# A nanobody at the surface of an ASCH/PUA domain protein

The starting design is a 126-residue nanobody that rests its CDR2 loop, CDR3 loop and part of its framework against an ASCH/PUA domain-containing protein from Bacilli. Every structure here is predicted, and every binding outcome is inferred from those models rather than measured.

Target sequence: MNQRVQFVTLLPIKERYTVTHDLKILPKYFDAVCDGWKPFEVRKNDRNYQVGDLLNLNEWTPDRGYMGGSVTRKVSYVLSNPDYVKEGFVILGLCHPEA

Starting design: EVQLLESGGGEVQPGGSLRLSCAASGFTFGLSMQSWYRQAPGKQREWVSTIFRSGTTDYAESVKGRFTISRDNAKNTLYLQMSSLRAEDTAVYYCAATIPRYNYGGRSRPPYDDYWGQGTLVTVKP

Folding the sequences together gives this model.
């Protein structure tokens, strides 16, 4: 009876479509992302963010809604280690979509 | 020429329902995000809801759970289904479209254009 010979192989990566997340962002942070001064986002981890996902950052205020700009970034890194990030939150590194 | 034309407004009893429509022309509907706004007498215009190019949606807290934004890209039409209507929902309702003009390769604020309809009146009777 041979119960244990099992080759560890690299399984094919399951195909996952690039997900685009539409997110609200306040004007101050929108400007900083656009200018390159804020290459990250801190978000609730309620959307299963993955490296390679796209973020549409839609400028929003309580007074004027989504009347404003929109910019697209790609998630380059996902930091969720609870030693450094509050549970339930994630820090997303950003790059331009064609990087 | 961009045009946005709202319809479906009228009088309704409290707790009733209405469906607003916004017919759009003169731009590529699927490349815009579309929104509803409202303005009650004597108040500033306020945001109600948005549907993004992706089809995901967001709502003002005051209407969440009662209003549903949707669209039909084949008909270039935006909808707002309103239910559980209250007196404070009485307002002129406007549709709006935001059309980003992409600045390929840029790292500055992208330009965009906003367009507005003329509004449709919703009255919720006491």
């Amino acid at each position: 009876m041979n119960q244990r010979v099992q080759f560890v192989t690299l399984l094919p990566i399951k195909e996952r479509y690039t997900v685009t997340h539409d997110l609200k962002i306040l004007p101050k942070y929108f400007d900083a992302v656009c200018d390159g001064w804020k290459p990250f986002e801190v978000r609730k981890n309620d959307r299963n963010y993955q490296v390679g996902d796209l973020l549409n950052l839609n400028e929003w205020t309580p007074d004027r809604g989504y009347m404003g700009g929109s910019v697209t970034r790609k998630v380059s890194y996902v930091l969720s280690n609870p030693d450094y990030v509050k549970e339930g939150f994630v820090i997303l590194g950003l790059c331009h979509p064609e990087a | 020429e961009v045009q946005l034309l709202e319809s479906g407004g009228g009088e309704v009893q409290p707790g009733g329902s209405l469906r607003l429509s916004c017919a759009a022309s003169g731009f590529t509907f699927g490349l815009s995000m579309q929104s509803w706004y409202r303005q009650a007498p004597g108040k500033q215009r306020e945001w109600v809801s948005t549907i993004f190019r992706s089809g995901t949606t967001d709502y003002a807290e005051s209407v969440k759970g009662r209003f549903t934004i949707s669209r039909d890209n084949a008909k270039n039409t935006l909808y707002l289904q309103m239910s559980s209507l209250r007196a404070e929902d009485t307002a002129v309702y406007y549709c709006a479209a935001t059309i980003p003009r992409y600045n390929y390769g840029g790292r500055s604020r992208p330009p965009y254009d906003d367009y507005w309809g003329q509004g449709t009146l919703v009255t919720v009777k006491p």

Numbering is sequential along each chain and follows no antibody scheme. The binder's Trp47, Thr50, Phe52 and Asp58 gather around target Tyr66. Binder Asp58 also forms a salt bridge with target Lys24, while binder Ser54 and Thr56 hydrogen-bond to target Asp22. In CDR3, Arg109 pairs with target Asp31 and Glu59, and binder Tyr112 lies on target Gly68 and Gly69.

Each candidate makes substitutions in the working design, the best binder so far, and is compared with it.

## The CDR3 loop and the CDR2 face

Problem: Do Ser108Thr and Arg109Ile together weaken or strengthen binding?

Solution: They greatly weaken predicted binding. Ser108 only grazes target Cys34, but Arg109 lies against target Phe30 and bridges to Asp31 and Glu59. Isoleucine cannot pair with those acids, and the candidate has no reliable pose. The lost charge is a plausible cause, though neither substitution is tested alone.

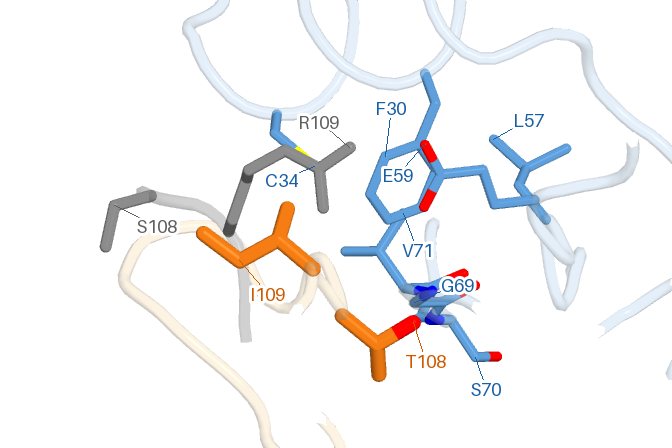
Arg109Ile and Ser108Thr overlaid on the earlier pose, with old side chains gray, new ones orange and target residues, including Phe30, Cys34 and Glu59, blue. Here and below, any dashes link polar atoms that lie close in one sampled model; the text goes by what most predictions agree on, which may be fewer bonds.

Problem: Does combining Phe52Leu, Ser108Tyr and Pro111Arg sacrifice binding strength?

Solution: No, predicted strength improves, and all three enter the working design. Leu52 keeps phenylalanine's contacts with target Asp22, Asn58 and Tyr66, the larger Tyr108 reaches target Cys34 and Asp35, and position 111 still has no lasting partner. Binder Pro110 and Thr56 gain packing against target Phe30 and Asp22 respectively, while binder Trp116 leaves target Met67. Added packing may explain the gain, but the credit cannot be divided.

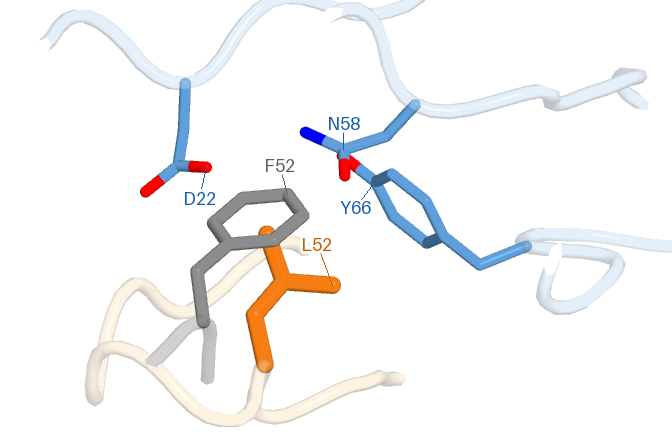
Phe52Leu beside target Asp22, Asn58 and Tyr66.

Problem: Would you rate Leu52Lys as positive, negative or null for affinity?

Solution: Strongly negative, by prediction. Leucine fits against target Asp22, Asn58 and Tyr66, whereas lysine yields no dependable pose. Despite the nearby acid, a charge is probably costly in this packed spot, where it would have to shed water.

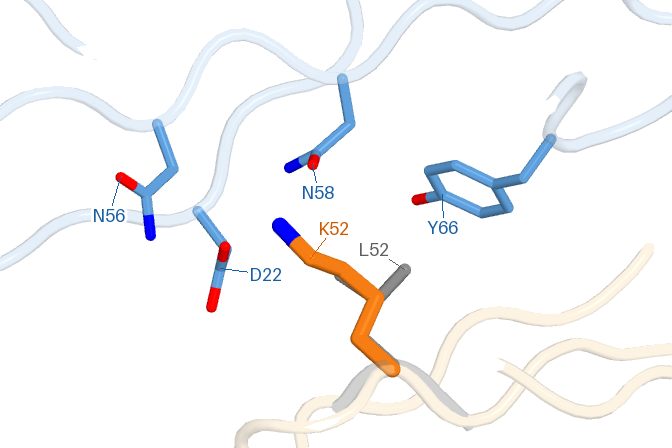
Leu52Lys overlaid on the earlier pose, with target Asp22, Asn56, Asn58 and Tyr66.

Problem: Would you keep or drop the candidate with Pro100His and Arg109Asn?

Solution: Drop it; modelled binding suffers badly. In CDR3, His100 gains a hydrogen bond to the backbone of target Gly68, where proline had no steady contact. The short, neutral Asn109, however, loses target Phe30 and both salt bridges, and the pose shifts. The new bond apparently cannot compensate.

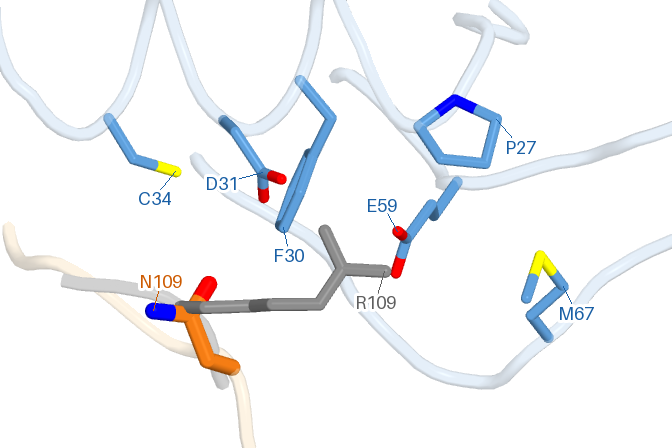
Arg109Asn with target Phe30, Asp31, Cys34 and Glu59.

Problem: Could you assess whether Ser54Lys with Arg109Asn makes a better or a worse binder?

Solution: A far worse binder, as computed. The pair removes both the hydroxyl that bonds to target Asp22 and the charge that meets target Asp31 and Glu59. No convincing pose emerges, and either loss could be responsible.

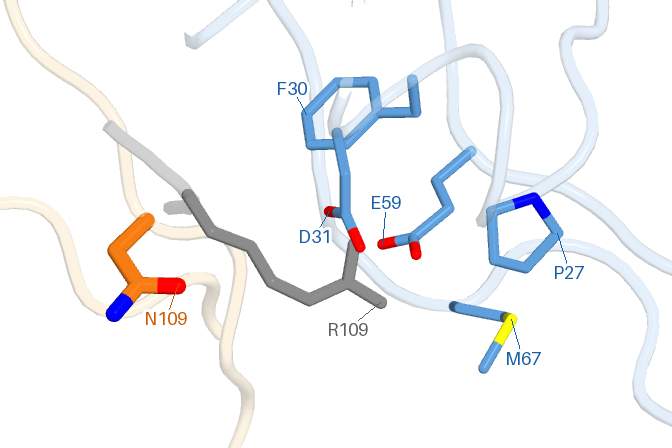
Arg109Asn near target Pro27, Phe30, Asp31 and Glu59.

Problem: Is Leu52Ser affinity-enhancing, affinity-reducing or neutral?

Solution: Sharply affinity-reducing in the model, which cannot place the binder with confidence. Serine is probably too small and polar to replace leucine against target Asp22, Asn58 and Tyr66. Together with the lysine result, this suggests that position 52 needs nonpolar bulk.

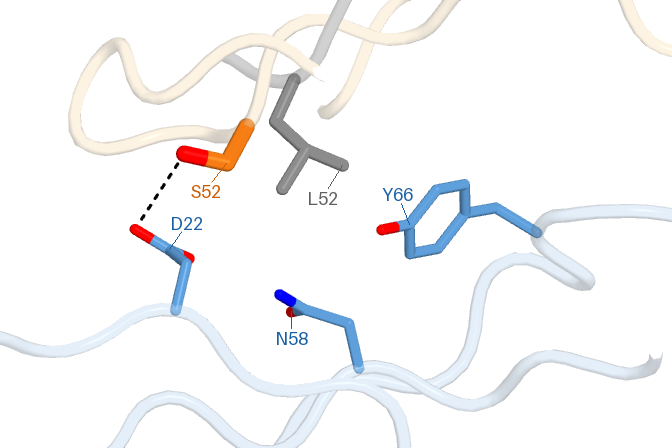
Leu52Ser beside target Asp22, Asn58 and Tyr66.

Problem: Does Asp58Arg weaken or strengthen binding?

Solution: It weakens predicted binding severely. Asp58 pairs with target Lys24 and hydrogen-bonds to target Tyr66. Arginine would bring a positive charge toward that lysine, which may be why no trustworthy pose is found.

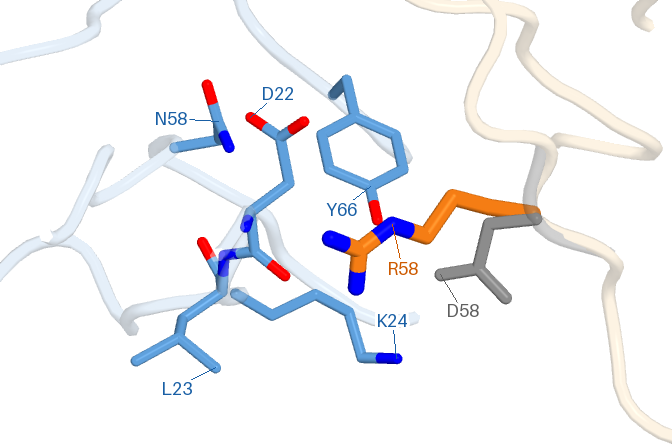
Asp58Arg overlaid on the earlier pose, with target Asp22, Lys24 and Tyr66.

## The binder's loops and the target's glycine loop

Problem: Does Arg53Tyr sacrifice binding strength?

Solution: No, computed strength improves, and Tyr53 joins the working design. Arginine at this CDR2 position has no stable partner. Tyrosine lies against target Gly68 and Ser70 and hydrogen-bonds to the Gly68 backbone, while binder Tyr112 gains a bond to the backbone of target Met67. Glycine leaves the main chain exposed, which likely suits a flat ring with a polar tip.

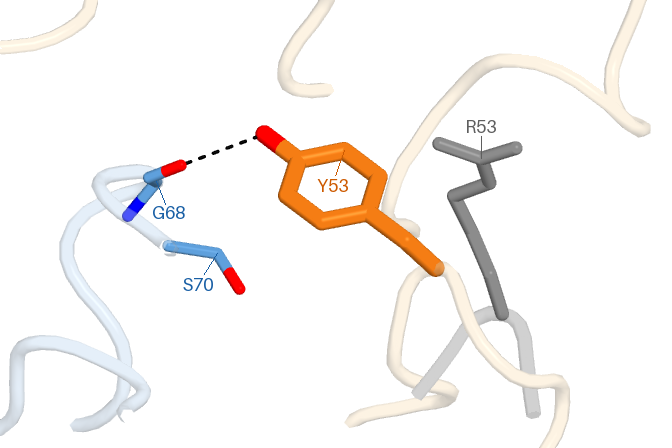
Arg53Tyr with target Gly68 and Ser70.

Problem: How do Gln34Met and Tyr112Ser together rate for affinity: positive, negative or null?

Solution: The prediction is strongly negative. Position 34, in CDR1, makes no steady target contact with either residue. Tyr112 covers target Met67, Gly68 and Gly69, whereas serine only brushes the first two. The pose shifts and binder Pro110 leaves target Phe30 and Val71. Losing the ring may matter here, though an indirect effect of Met34 remains possible.

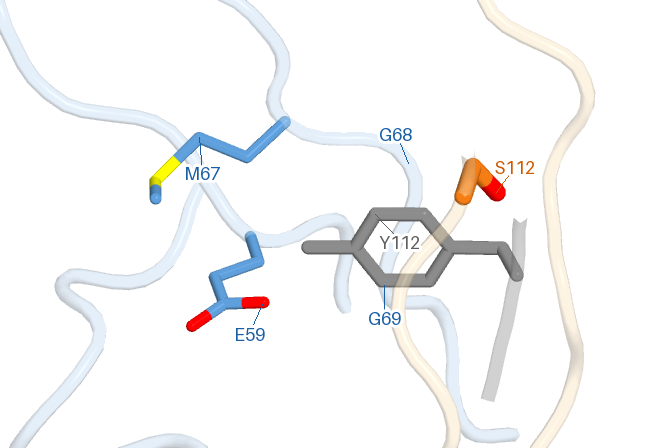
Tyr112Ser near target Met67, Gly68 and Gly69.

Problem: Should the candidate with Thr50Val and Tyr53Gln be kept or dropped?

Solution: Dropped; expected binding falls steeply. Val50 touches target Tyr66 as threonine does, but Gln53 merely skims target Gly68, without tyrosine's hydrogen bond. Binder Tyr112 also loses its bond to target Met67. The contacts point toward position 53 without clearing valine.

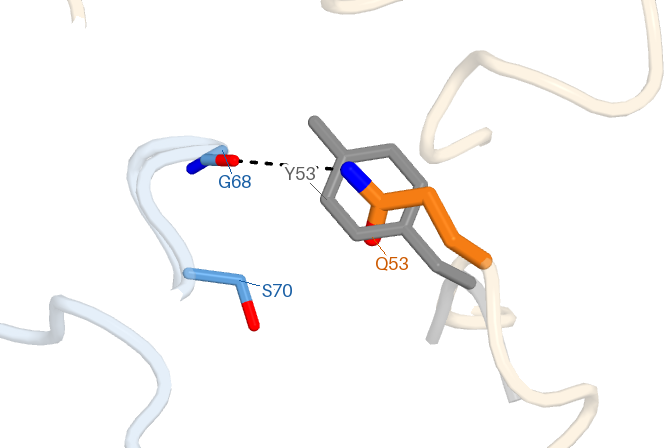
Tyr53Gln beside target Gly68 and Ser70.

Problem: Do Arg109Tyr and Tyr112Ser turn this into a better or a worse binder?

Solution: A better binder, by prediction, and both are carried forward. Position 109 gives up its salt bridges and position 112 its ring, and the pose shifts. Binder Arg107, Tyr109 and Ser112 now form backbone-to-backbone hydrogen bonds with target Thr72, Ser70 and Met67 respectively, much as neighbouring strands pair. Tyr109 also rests on target Ser70.

In this arrangement, binder Arg111 supplies the salt bridges to target Asp31 and Glu59. That handover and the backbone pairing may explain why losing Arg109 and Tyr112 is tolerated here, unlike in earlier candidates.

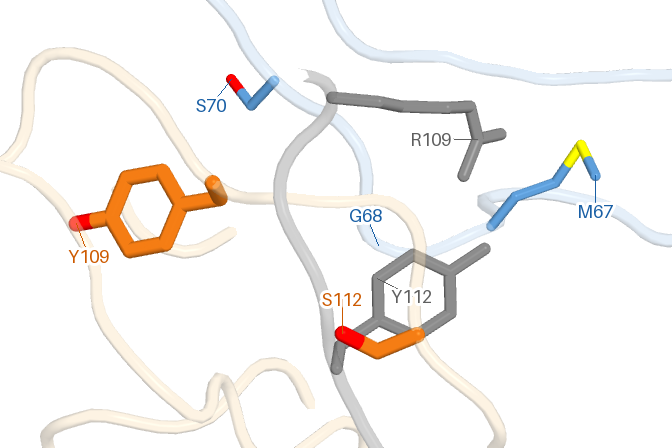
Arg109Tyr and Tyr112Ser with target Met67, Gly68 and Ser70, the earlier binder overlaid on the candidate's pose.

Problem: Would you classify Leu52Tyr with Tyr108Glu as affinity-enhancing, affinity-reducing or neutral?

Solution: Heavily affinity-reducing, as modelled. The binder moves, leaving Tyr52 at target Gly36, away from leucine's partners. Glu108 loses tyrosine's packing against target Cys34 and Val71, and framework contacts with target Trp60, Arg64 and Gly65 disappear. Since phenylalanine fits at 52 in the starting design, ring size alone is an unlikely cause; the added hydroxyl or the charge at 108 may matter.

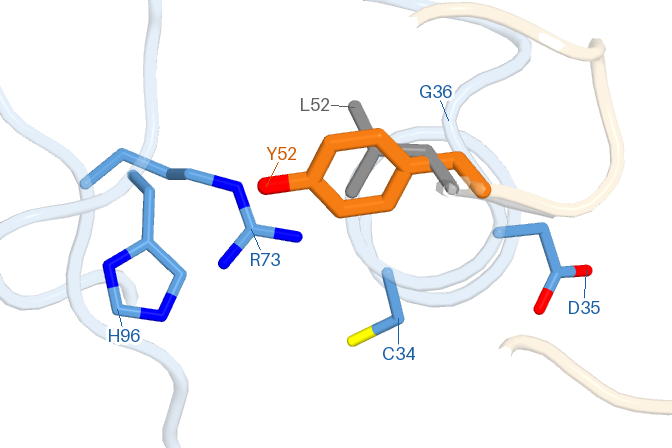
Leu52Tyr with target Cys34, Asp35 and Gly36, the earlier binder overlaid on the candidate's pose.

Problem: Do Met33Asp and Ser54Thr weaken or strengthen binding?

Solution: They weaken computed binding greatly. Thr54 preserves the hydrogen bond to target Asp22, but Asp33, in CDR1, loses methionine's contact with target Tyr66. The pose shifts and binder Tyr53 comes off target Gly68 and Ser70. A short acid is probably a poor substitute for methionine beside an aromatic ring, although threonine may contribute.

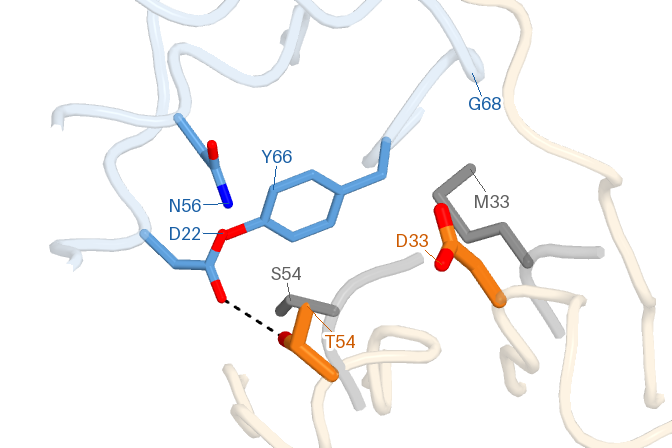
Ser54Thr and Met33Asp near target Asp22, Tyr66 and Gly68.

Problem: Does Tyr53Gln on its own sacrifice binding strength?

Solution: Yes, a great deal of predicted strength is lost. Glutamine holds neither target Gly68 nor Ser70. In the shifted pose, binder residues 101 to 103 find new contacts, but binder Arg107 loses its bond to target Thr72. This single substitution shows that tyrosine matters, probably because a flexible amide cannot reproduce its flat packing surface.

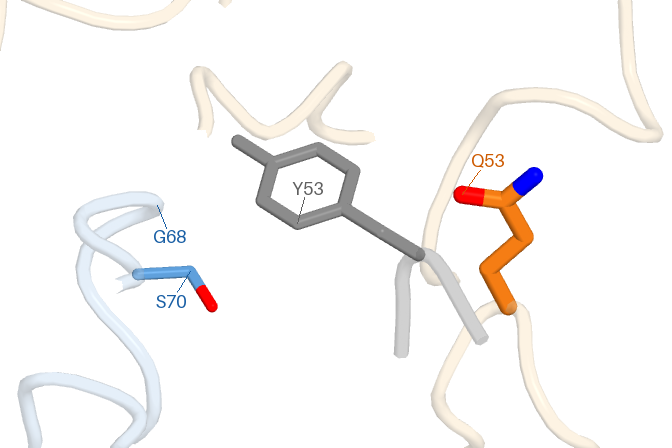
Tyr53Gln with target Gly68 and Ser70.

## Target Tyr66 and the surrounding surface

Problem: Are Asp58Ile and Tyr109Phe together positive, negative or null for affinity?

Solution: Strongly negative, according to the model. Phe109 retains tyrosine's packing and backbone bond with target Ser70. Ile58 still touches target Tyr66 but loses the hydrogen bond to it and the salt bridge to target Lys24. Those losses are the likelier cause, despite a new bridge from binder Asp114 to target Arg64.

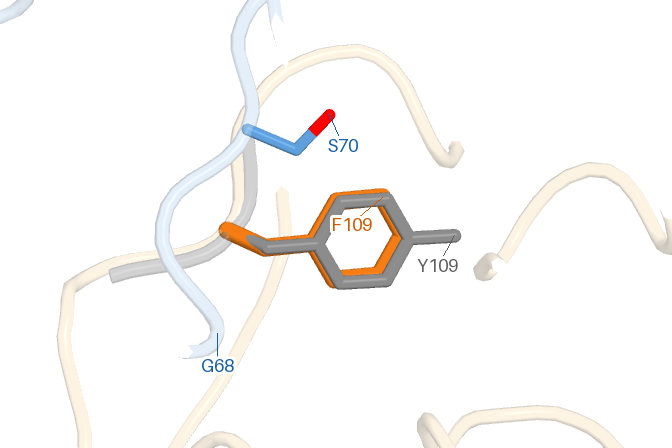
Tyr109Phe beside target Gly68 and Ser70.

Problem: Would you keep Asp58Phe or drop it?

Solution: Drop it; predicted binding is far poorer, with no reliable pose. Phenylalanine cannot reproduce aspartate's polar bonds to target Lys24 and Tyr66. Alongside the arginine and isoleucine candidates, this suggests that the site depends on a small acidic side chain.

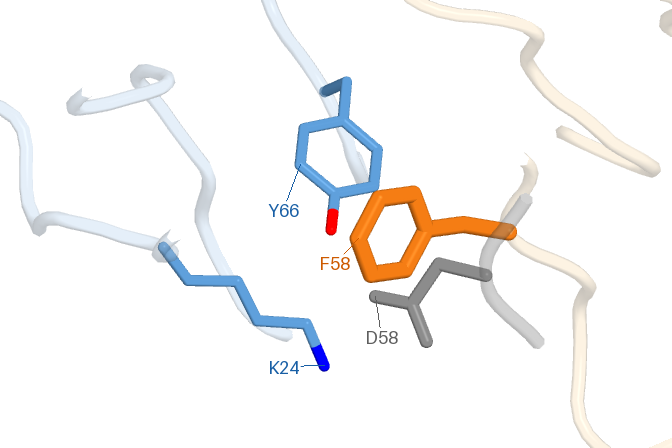
Asp58Phe with target Lys24 and Tyr66.

Problem: Could you judge whether Tyr53Ser, Tyr108Ser and Ser112Tyr make a better or a worse binder?

Solution: A worse binder, as predicted. Ser53 loses target Gly68 and Ser70, and Ser108 loses target Cys34 and Val71. Tyr112 leans on target Met67 and Gly68 but lacks serine's backbone bond. As the pose shifts, binder Arg107 trades target Thr72 for a salt bridge with target Asp31. The new contacts seem not to repay the loss of two rings.

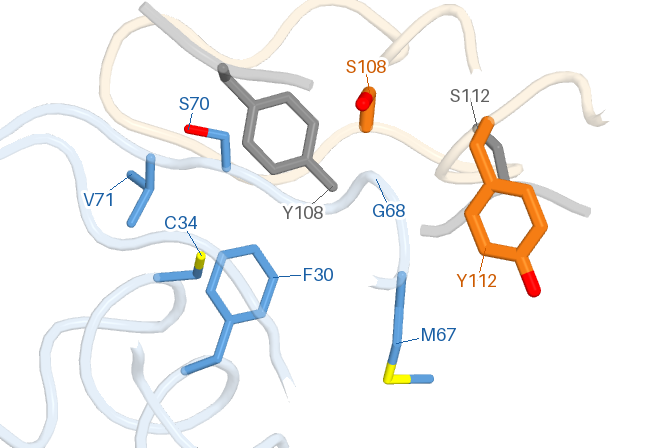
Ser112Tyr and Tyr108Ser with target Cys34, Met67, Gly68 and Val71.

Problem: Is Tyr53Ser with Arg111Tyr affinity-enhancing, affinity-reducing or neutral?

Solution: Steeply affinity-reducing, by computation. The pose moves, and neither new residue holds the target. Serine lacks the ring that covers target Gly68 and Ser70, and Tyr111 lacks the charge that pairs with target Asp31 and Glu59. Both losses probably count.

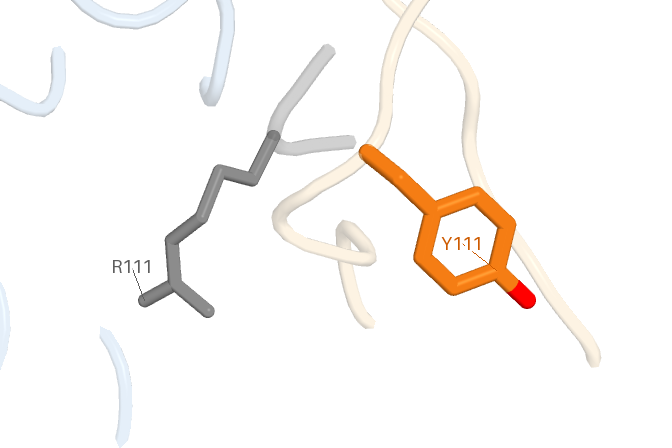
Arg111Tyr, the earlier binder overlaid on the candidate's pose, with no target residue near enough to draw.

Problem: Do Thr50Ile and Thr56Lys weaken or strengthen binding?

Solution: They greatly weaken modelled binding, which their own contacts do not explain. Ile50 still meets target Tyr66, and Lys56 replaces threonine's hydrogen bond to target Asp22 with a salt bridge, adding a bond to the backbone of target Thr20. Elsewhere, binder Met33, Trp47 and Tyr53 lose packing against target Tyr66, Trp60 and Gly68 respectively, so the larger side chains may disturb their neighbours' fit.

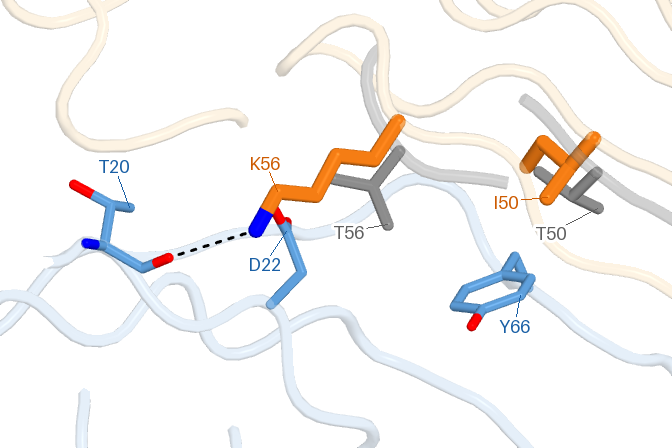
Thr56Lys and Thr50Ile near target Thr20, Asp22 and Tyr66.

## The whole interface

The best design carries Phe52Leu, Arg53Tyr, Ser108Tyr, Arg109Tyr, Pro111Arg and Tyr112Ser. Its predicted binding is far better than the starting design's, and its interface is modelled with confidence.

Final design: EVQLLESGGGEVQPGGSLRLSCAASGFTFGLSMQSWYRQAPGKQREWVSTILYSGTTDYAESVKGRFTISRDNAKNTLYLQMSSLRAEDTAVYYCAATIPRYNYGGRYYPRSDDYWGQGTLVTVKP

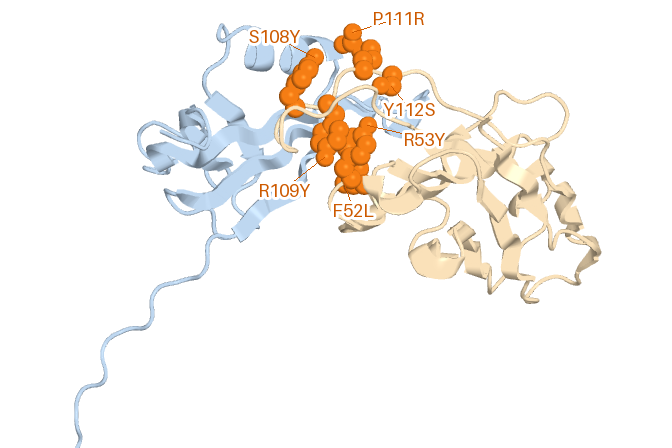
The final complex, with the target pale blue, the binder pale orange and side chains that differ from the start as orange spheres.

The predictions favor a binder that surrounds target Tyr66 with Met33, Trp47, Thr50 and a nonpolar residue such as leucine at 52. They favor aspartate at 58 for target Lys24 and Tyr66, small hydroxyl-bearing residues at 54 and 56 for target Asp22, and tyrosine at 53 over target Gly68 and Ser70. The evidence is firmest at binder positions 52, 53 and 58, where substitutions are tested singly.

In CDR3, they favor backbone pairing with target Met67, Ser70 and Thr72, seen with tyrosines at 108 and 109 and serine at 112. Every working design also offers an arginine to target Asp31 and Glu59, from position 109 or 111 depending on the pose.

They disfavor lysine or serine at 52, a positive or hydrophobic residue at 58, removal of the ring at 53, and leaving target Asp31 and Glu59 without a positive partner. Enlarging binder positions 50 and 56 together is also predicted to cost affinity, even when it adds a salt bridge.